Nanobody substitutions against a PemK/MazF family toxin

The surface this nanobody covers on its target, a PemK/MazF family toxin of a type II toxin-antitoxin system, is a largely hydrophobic patch of loops and strands beside one face of a helix. All structures and effects on binding here are a model's predictions, presumably reasonable but not measured.

Target sequence: MYYNEGDVVYADILYMRHKGKKTERPTIIILEEKKETIIIAPISHKFKAGTYHLPLISPEEIVGKKLKYKVSFILIEETQEIERKFLRKKTQRRLKTSKFRQVLIFVRDAESIGKLKRLKGKSVFS

Starting nanobody: QVQLQESGGGLVQAGGSLRLSCAASGSITTDAVAGWYRQAPGKQREFVAISYKSIKVEAGSVKGRFTISRDNAKNTVYLQMNSLEPEDTAVYYCNVLYAPRMYWGQGTQVTVSA

The two are predicted to dock like this:
Amino acid sequence: MYYNEGDVVYADILYMRHKGKKTERPTIIILEEKKETIIIAPISHKFKAGTYHLPLISPEEIVGKKLKYKVSFILIEETQEIERKFLRKKTQRRLKTSKFRQVLIFVRDAESIGKLKRLKGKSVFS
Amino acid sequence: QVQLQESGGGLVQAGGSLRLSCAASGSITTDAVAGWYRQAPGKQREFVAISYKSIKVEAGSVKGRFTISRDNAKNTVYLQMNSLEPEDTAVYYCNVLYAPRMYWGQGTQVTVSA
């Protein structure tokens, strides 16, 4: 199964509140870095104060099947590199190009100020 | 650096109206994502409304009663709140996303009495 940057895909990922245990969540494909790994950012329908969340508005910012919730949040701080074997199913959705560019700006900003909790010490986007 | 200050909260009877204002210390451009969020006692902060370019979205619980607007010339975001209900009681927070920065106000209390 082939994935493109900006695709919305379910994946088994580490989530901040569950130490070491992967859970299946919707994610955005950020960057295909290597043959075996991929960089993703999780999506959540619940807002959590004090975290670096970027709103995602459906259907206005989505191409394809709209999301269940009109507003979801992209968890920029939880951006992480995962093995491709943890990708599950595509959702027949992707971000519009303008929205994906906004996501990349926020990921790069978060990286530059040390807010990427799962990618500490790595320069991913330069 | 941008500072946000909410105003217009207060005590109002059910069925009443309030208009919240959020004044920004810097220019709000059309590319900024402006929003209102609220936190009731003992609950997590929740989304109320977002304005981004021509897009306006209200949460389902306030649809038809609350309207977000913005006046970029005055660097101000508004929340018009009509047909208020006791469950709308909360601290209301303004939020502005200037890529790559996110700014929050300190909040304004809205209390709706039966």

Numbering is sequential along each chain and follows no antibody scheme. At the start, binder framework residues Y37, R45, F47 and W104 together cover target F47, A49, V71 and F73. CDR2 lies against target P55, I57, E60, K70 and V71, while CDR3 runs from around target H53 to F106 and D109 on the helix. Each mutant is made from the best design so far, the template, and compared with it.

1. The binder bearing A99G is predicted to perform like the template, which stays in place. In CDR3, A99 only grazes target I105 and F106, and glycine still brushes F106. The methyl group seems to contribute little.

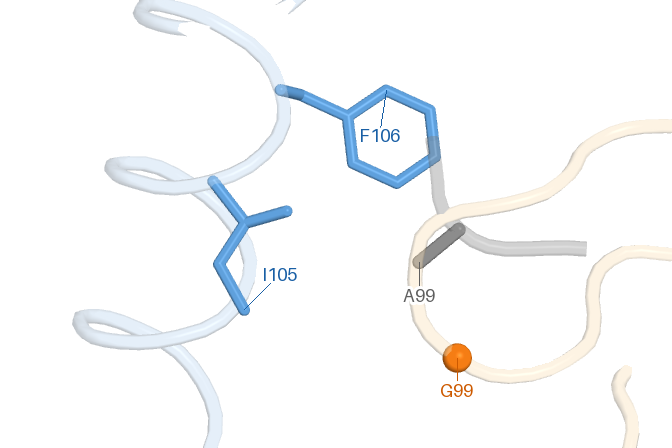
A99G beside target I105 and F106, with the old side chain in gray, the new one in orange and target residues in blue. The close-ups each come from a single predicted structure, whose polar contacts are dashed; some don't hold up in repeat predictions, and the text doesn't count them.

2. Carrying A32E/L97V/M102N, the modelled complex appears more stable, and this mutant becomes the template. In CDR3, V97 keeps leucine's contacts with target P55 and F106 but gives up L54. N102 rests on target H53 as methionine does, and its amide adds a hydrogen bond to the backbone of target T51. Binder Y37 now packs against and hydrogen bonds to target H53, and binder R101 meets target Y52. Position 32 in CDR1 makes no lasting contact either way. Better polar pairing around the histidine may explain the gain, though no substitution can be credited alone.

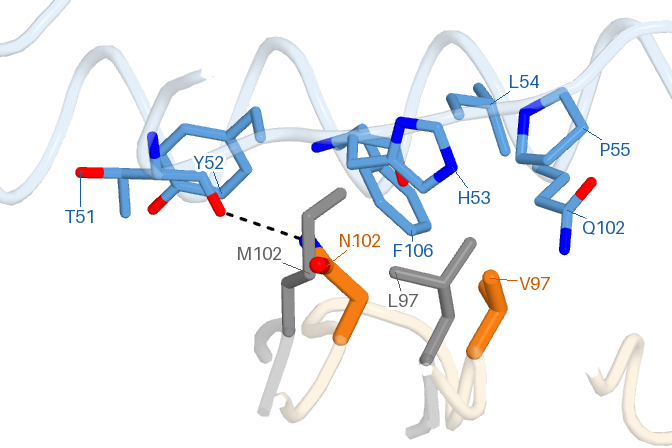
L97V and M102N among target T51, H53, L54, P55 and F106.

3. For the P100V variant, the predicted strength of binding grows, and the valine is carried forward. This CDR3 position stays on target I105 and leaves D109. Binder V33 gains target I57 and the backbone of binder Y98 hydrogen bonds to target Q102, while binder A99 and R101 lose packing. Removing the proline ring plausibly lets the loop settle differently along the helix.

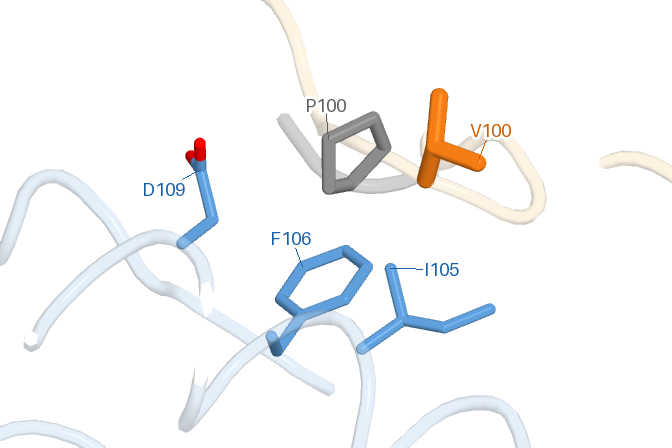
P100V beside target I105, F106 and D109.

4. The binder bearing Y52T/K53R/V100I is predicted to underperform the template by a wide margin. In CDR2, Y52 lies against target I57 and E61, whereas threonine hardly reaches I57; position 53 remains uninvolved. I100 adds target F106 and D109 to I105, yet binder V33, F47 and V97 all lose contacts. The missing ring or the extra bulk against the helix could be responsible.

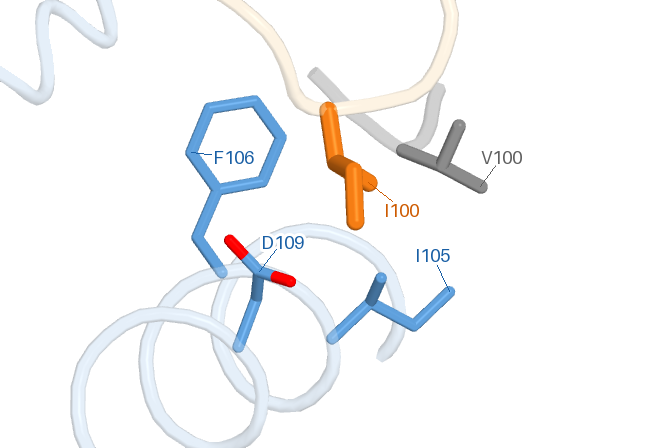
V100I beside target I105, F106 and D109.

5. Carrying V97A, the modelled complex appears far less stable than the template. V97 sits on target P55, and with alanine the binder cannot be placed reliably. A methyl group is probably too small for a space that valine or leucine can fill.

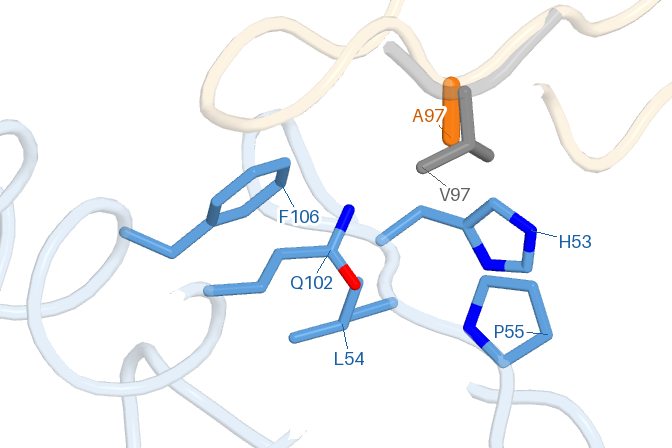
V97A laid onto the template's pose, near target H53, P55 and F106.

6. For the V97Q/A99L/N102Q variant, the expected strength of binding shrinks sharply. Q97 still meets target P55, and L99, like alanine, only skims the helix. Q102 keeps a hydrogen bond to the backbone of target H53, loses the one to T51 and shifts its packing from H53 to F106. Binder V33, Y52 and Y98 also lose contacts. A polar amide in the hydrophobic setting of position 97 is one likely cost.

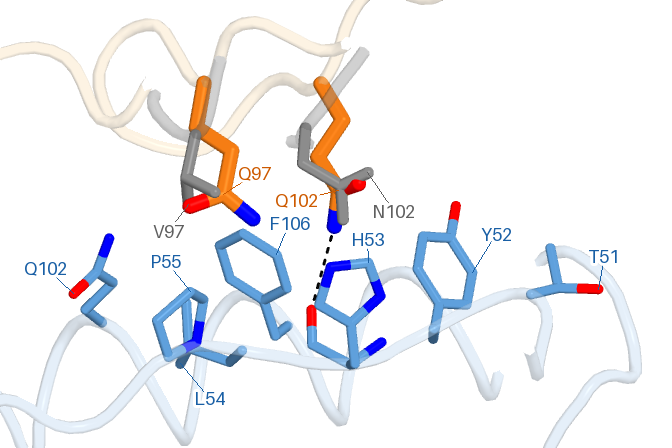
N102Q and V97Q among target T51, H53, P55 and F106.

7. The binder bearing K53R is predicted to match the template and is not kept. The CDR2 lysine has no regular partner, while arginine forms a salt bridge with target E60. Such a pair may earn little because water already satisfies both charges.

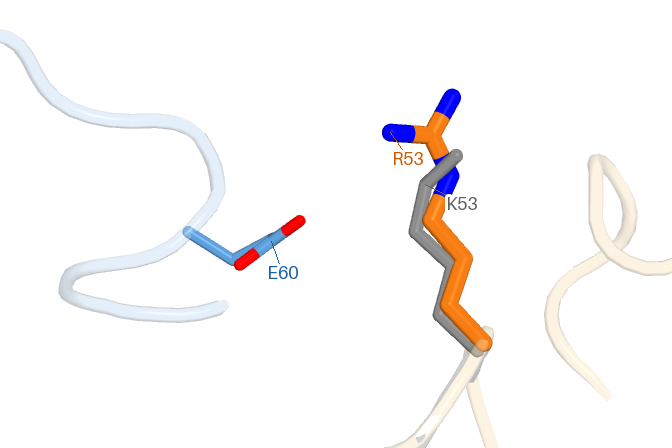
K53R beside target E60.

8. Carrying I55Y/V57Q/R101I, the computed complex appears much less stable than the template. Beforehand, CDR2 residue I55 rests on target E60, binder V57 on target K70 and V71, and binder R101 brushes the helix. The mutant has no dependable binding geometry, so contacts cannot tell us which substitution does the damage.

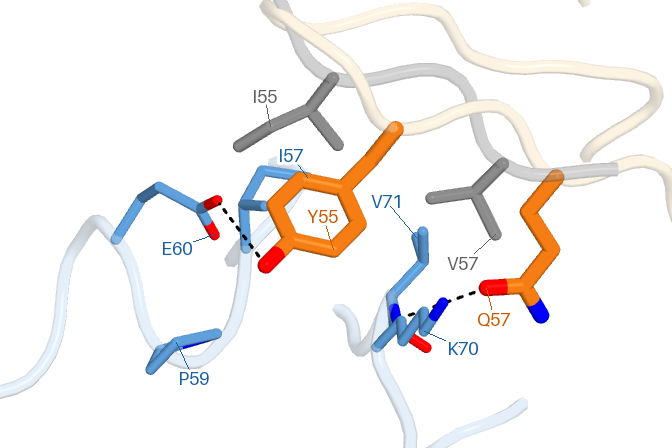
I55Y and V57Q near target I57, E60, K70 and V71.

9. For the V33T/N95K/Y98W variant, predicted binding weakens greatly. In the template, V33 in CDR1 contacts target I57, while in CDR3 N95 grazes target H53 and the Y98 backbone bonds to target Q102. The mutant's placement is uncertain. A long, charged lysine may fit poorly by the histidine, but that is only a guess.

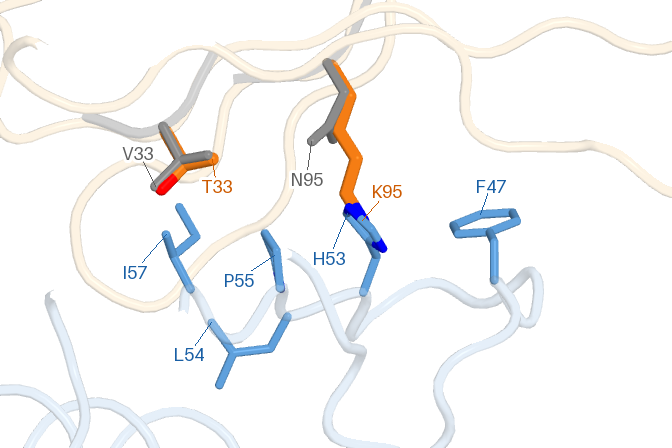
V33T and N95K laid onto the template's pose, near target F47, H53, P55 and I57.

10. The binder bearing I50L/I55L/N102G is expected to perform like the template, which is retained. In CDR2, L50 adds target I57 to P55 and V71, while L55 loosens on target E60; binder F47 also leaves target V71. G102 gives up asparagine's hydrogen bonds to target T51 and H53, along with its packing. Either those interactions are dispensable or the new contact at position 50 compensates.

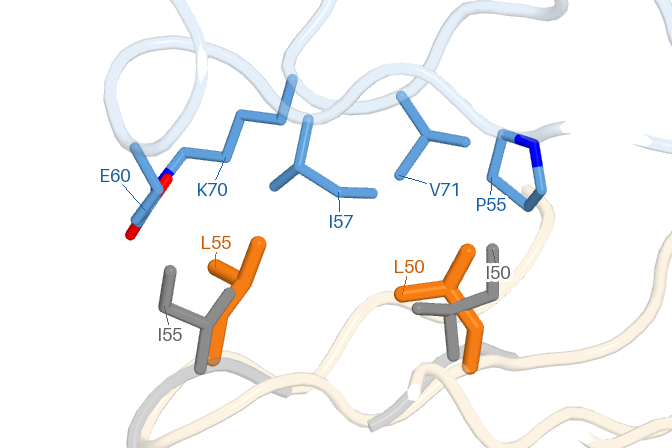
I50L and I55L among target P55, I57, E60, K70 and V71.

11. Carrying V97Q/V100P/N102M, the modelled complex appears far less stable than the template. The restored P100 regains target D109, and M102 lies on target H53 and F106 without asparagine's hydrogen bonds. Binder Y37 loses target H53, and binder V33 loses target I57. Q97 still touches target P55, but its effect cannot be separated from the two reversions.

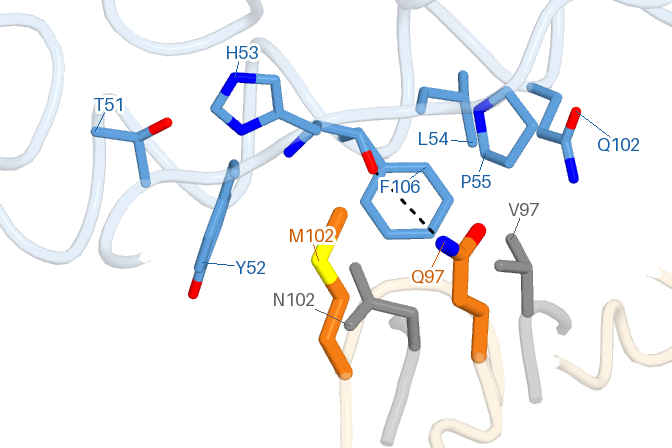
V97Q and N102M among target T51, H53, P55 and F106.

12. For the V33T/K56G/N102Q variant, the computed strength of binding falls steeply. T33 keeps only a trace of valine's contact with target I57, and CDR2 position 56 engages nothing consistently before or after. Q102 again loses the bond to target T51, while binder Y37 parts from target H53 and binder I50 from target V71. The longer amide may disturb the histidine's surroundings, though threonine's polarity or glycine's flexibility could also matter.

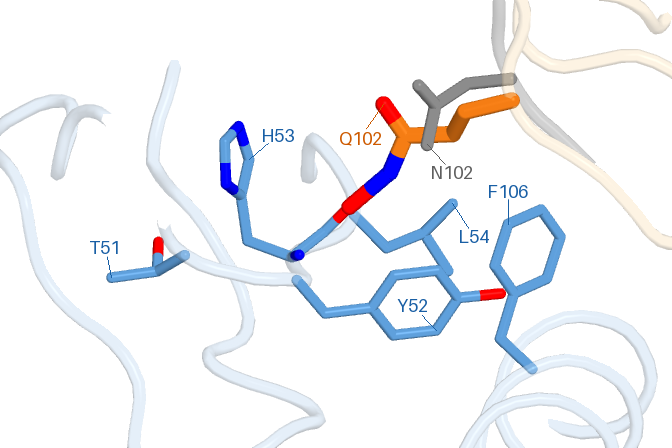
N102Q near target T51, H53 and F106.

13. The binder bearing I50P/V100E/R101P is predicted to fall far short of the template. There, I50 covers target P55 and V71, V100 meets target I105, and R101 skims the helix; the mutant finds no convincing pose. Prolines could distort both CDRs, and the glutamate may be repelled by target D109.

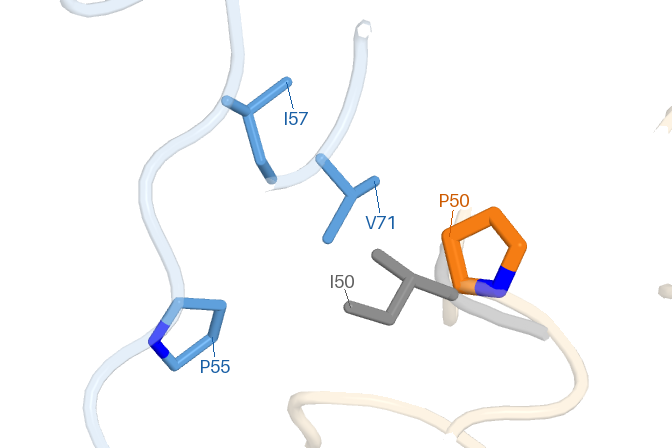
I50P laid onto the template's pose, near target P55, I57 and V71.

14. Carrying V57K, the modelled complex appears much less stable than the template. Valine contacts target K70 and V71, whereas lysine keeps only V71. Binder F47 also loses target V71, and binder V33 loses target I57. Placing a long, positive side chain beside the target's own lysine is the likely problem.

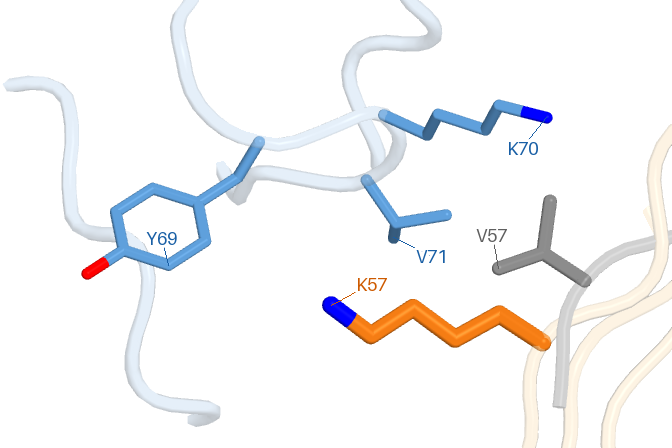
V57K beside target Y69, K70 and V71.

15. For the V100L variant, the predicted strength of binding shrinks severely. Valine fits against target I105, but leucine leaves the binder without a reliable placement. Together with the earlier mutant containing isoleucine here, this suggests little room against the helix for anything larger than valine.

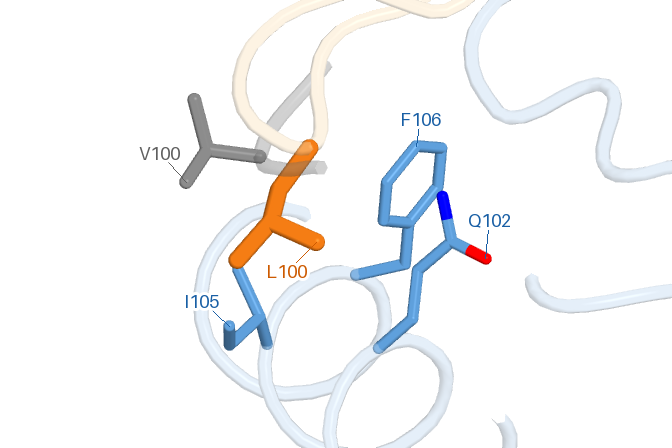
V100L laid onto the template's pose, near target Q102, I105 and F106.

16. The binder bearing V33Y is predicted to outperform the template and replaces it. Valine reaches only target I57, while tyrosine spreads over target P55, I57 and E61 and hydrogen bonds to target E61, K99 and Q102. Binder V100 gains target F106 and D109, and binder V97 moves from target P55 to H53, although binder I50 loses target V71 and binder Y52 loses target E61. Tyrosine seems to suit the site because its ring covers hydrophobic surface while its hydroxyl reaches polar groups beyond.

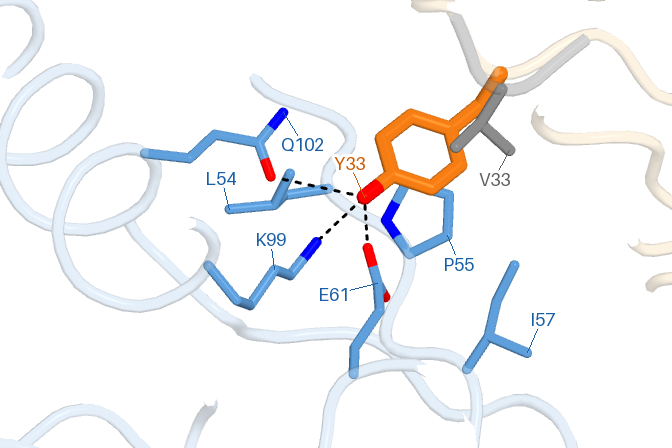
V33Y among target P55, I57, E61, K99 and Q102.

17. Carrying V57T, the modelled complex appears as stable as the new template, so valine stays. Threonine holds target K70 and lets go of V71. With valine's branched shape and no charge, it is apparently tolerated where lysine is not.

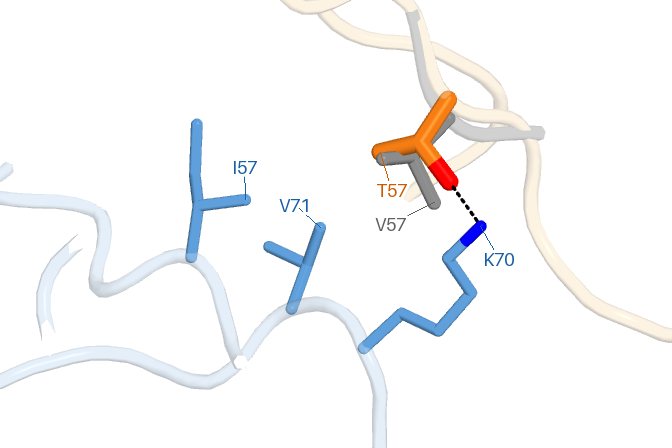
V57T near target I57, K70 and V71.

18. For the Y52H variant, the predicted strength of binding persists, and the template is unchanged. Histidine lies on target I57 just as tyrosine does, so a smaller aromatic ring seems sufficient, at least with binder Y33 in place.

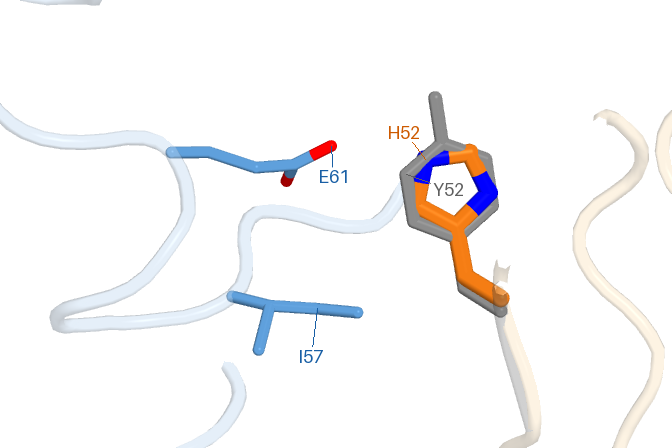
Y52H beside target I57 and E61.

The best design is mutant 16, which carries A32E/V33Y/L97V/P100V/M102N. It is predicted to bind far better than the starting nanobody, with a confidently modelled interface.

Final nanobody: QVQLQESGGGLVQAGGSLRLSCAASGSITTDEYAGWYRQAPGKQREFVAISYKSIKVEAGSVKGRFTISRDNAKNTVYLQMNSLEPEDTAVYYCNVVYAVRNYWGQGTQVTVSA

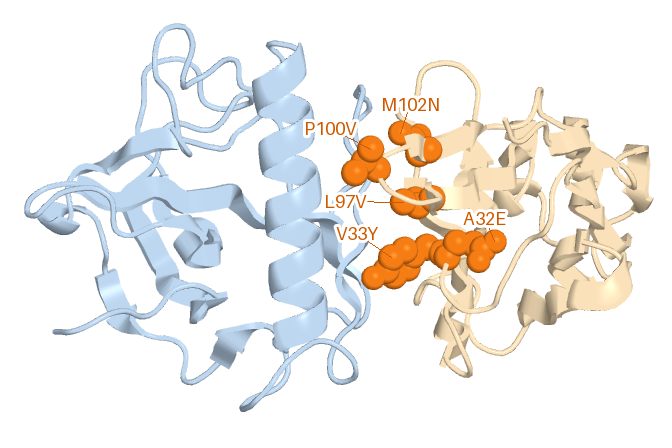
The whole final complex, with the target in pale blue, the binder in pale orange and side chains that differ from the start as orange spheres.

The predictions favor a binder that covers this target's hydrophobic patch closely and hydrogen bonds around it. The clearest individual gains come from tyrosine at binder position 33, linking the target's P55 and I57 surface to its helix, and valine at 100, against target I105. Position 97 appears to need a hydrophobic side chain larger than alanine, and 57 a compact, uncharged one. Asparagine at 102 pairs with the backbone of target T51, although glycine is tolerated in one combination. An aliphatic residue at 50 and a ring at 52 support CDR2, while the unvaried framework aromatics Y37, F47 and W104 cover target F47, H53, V71 and F73.

The predictions disfavor alanine at binder position 97, leucine at 100 and lysine at 57. Glutamine at 97 or 102, threonine at 33 and proline at 50 or 101 are also suspect, though seen only in combinations. An added salt bridge to target E60 brings no clear predicted benefit.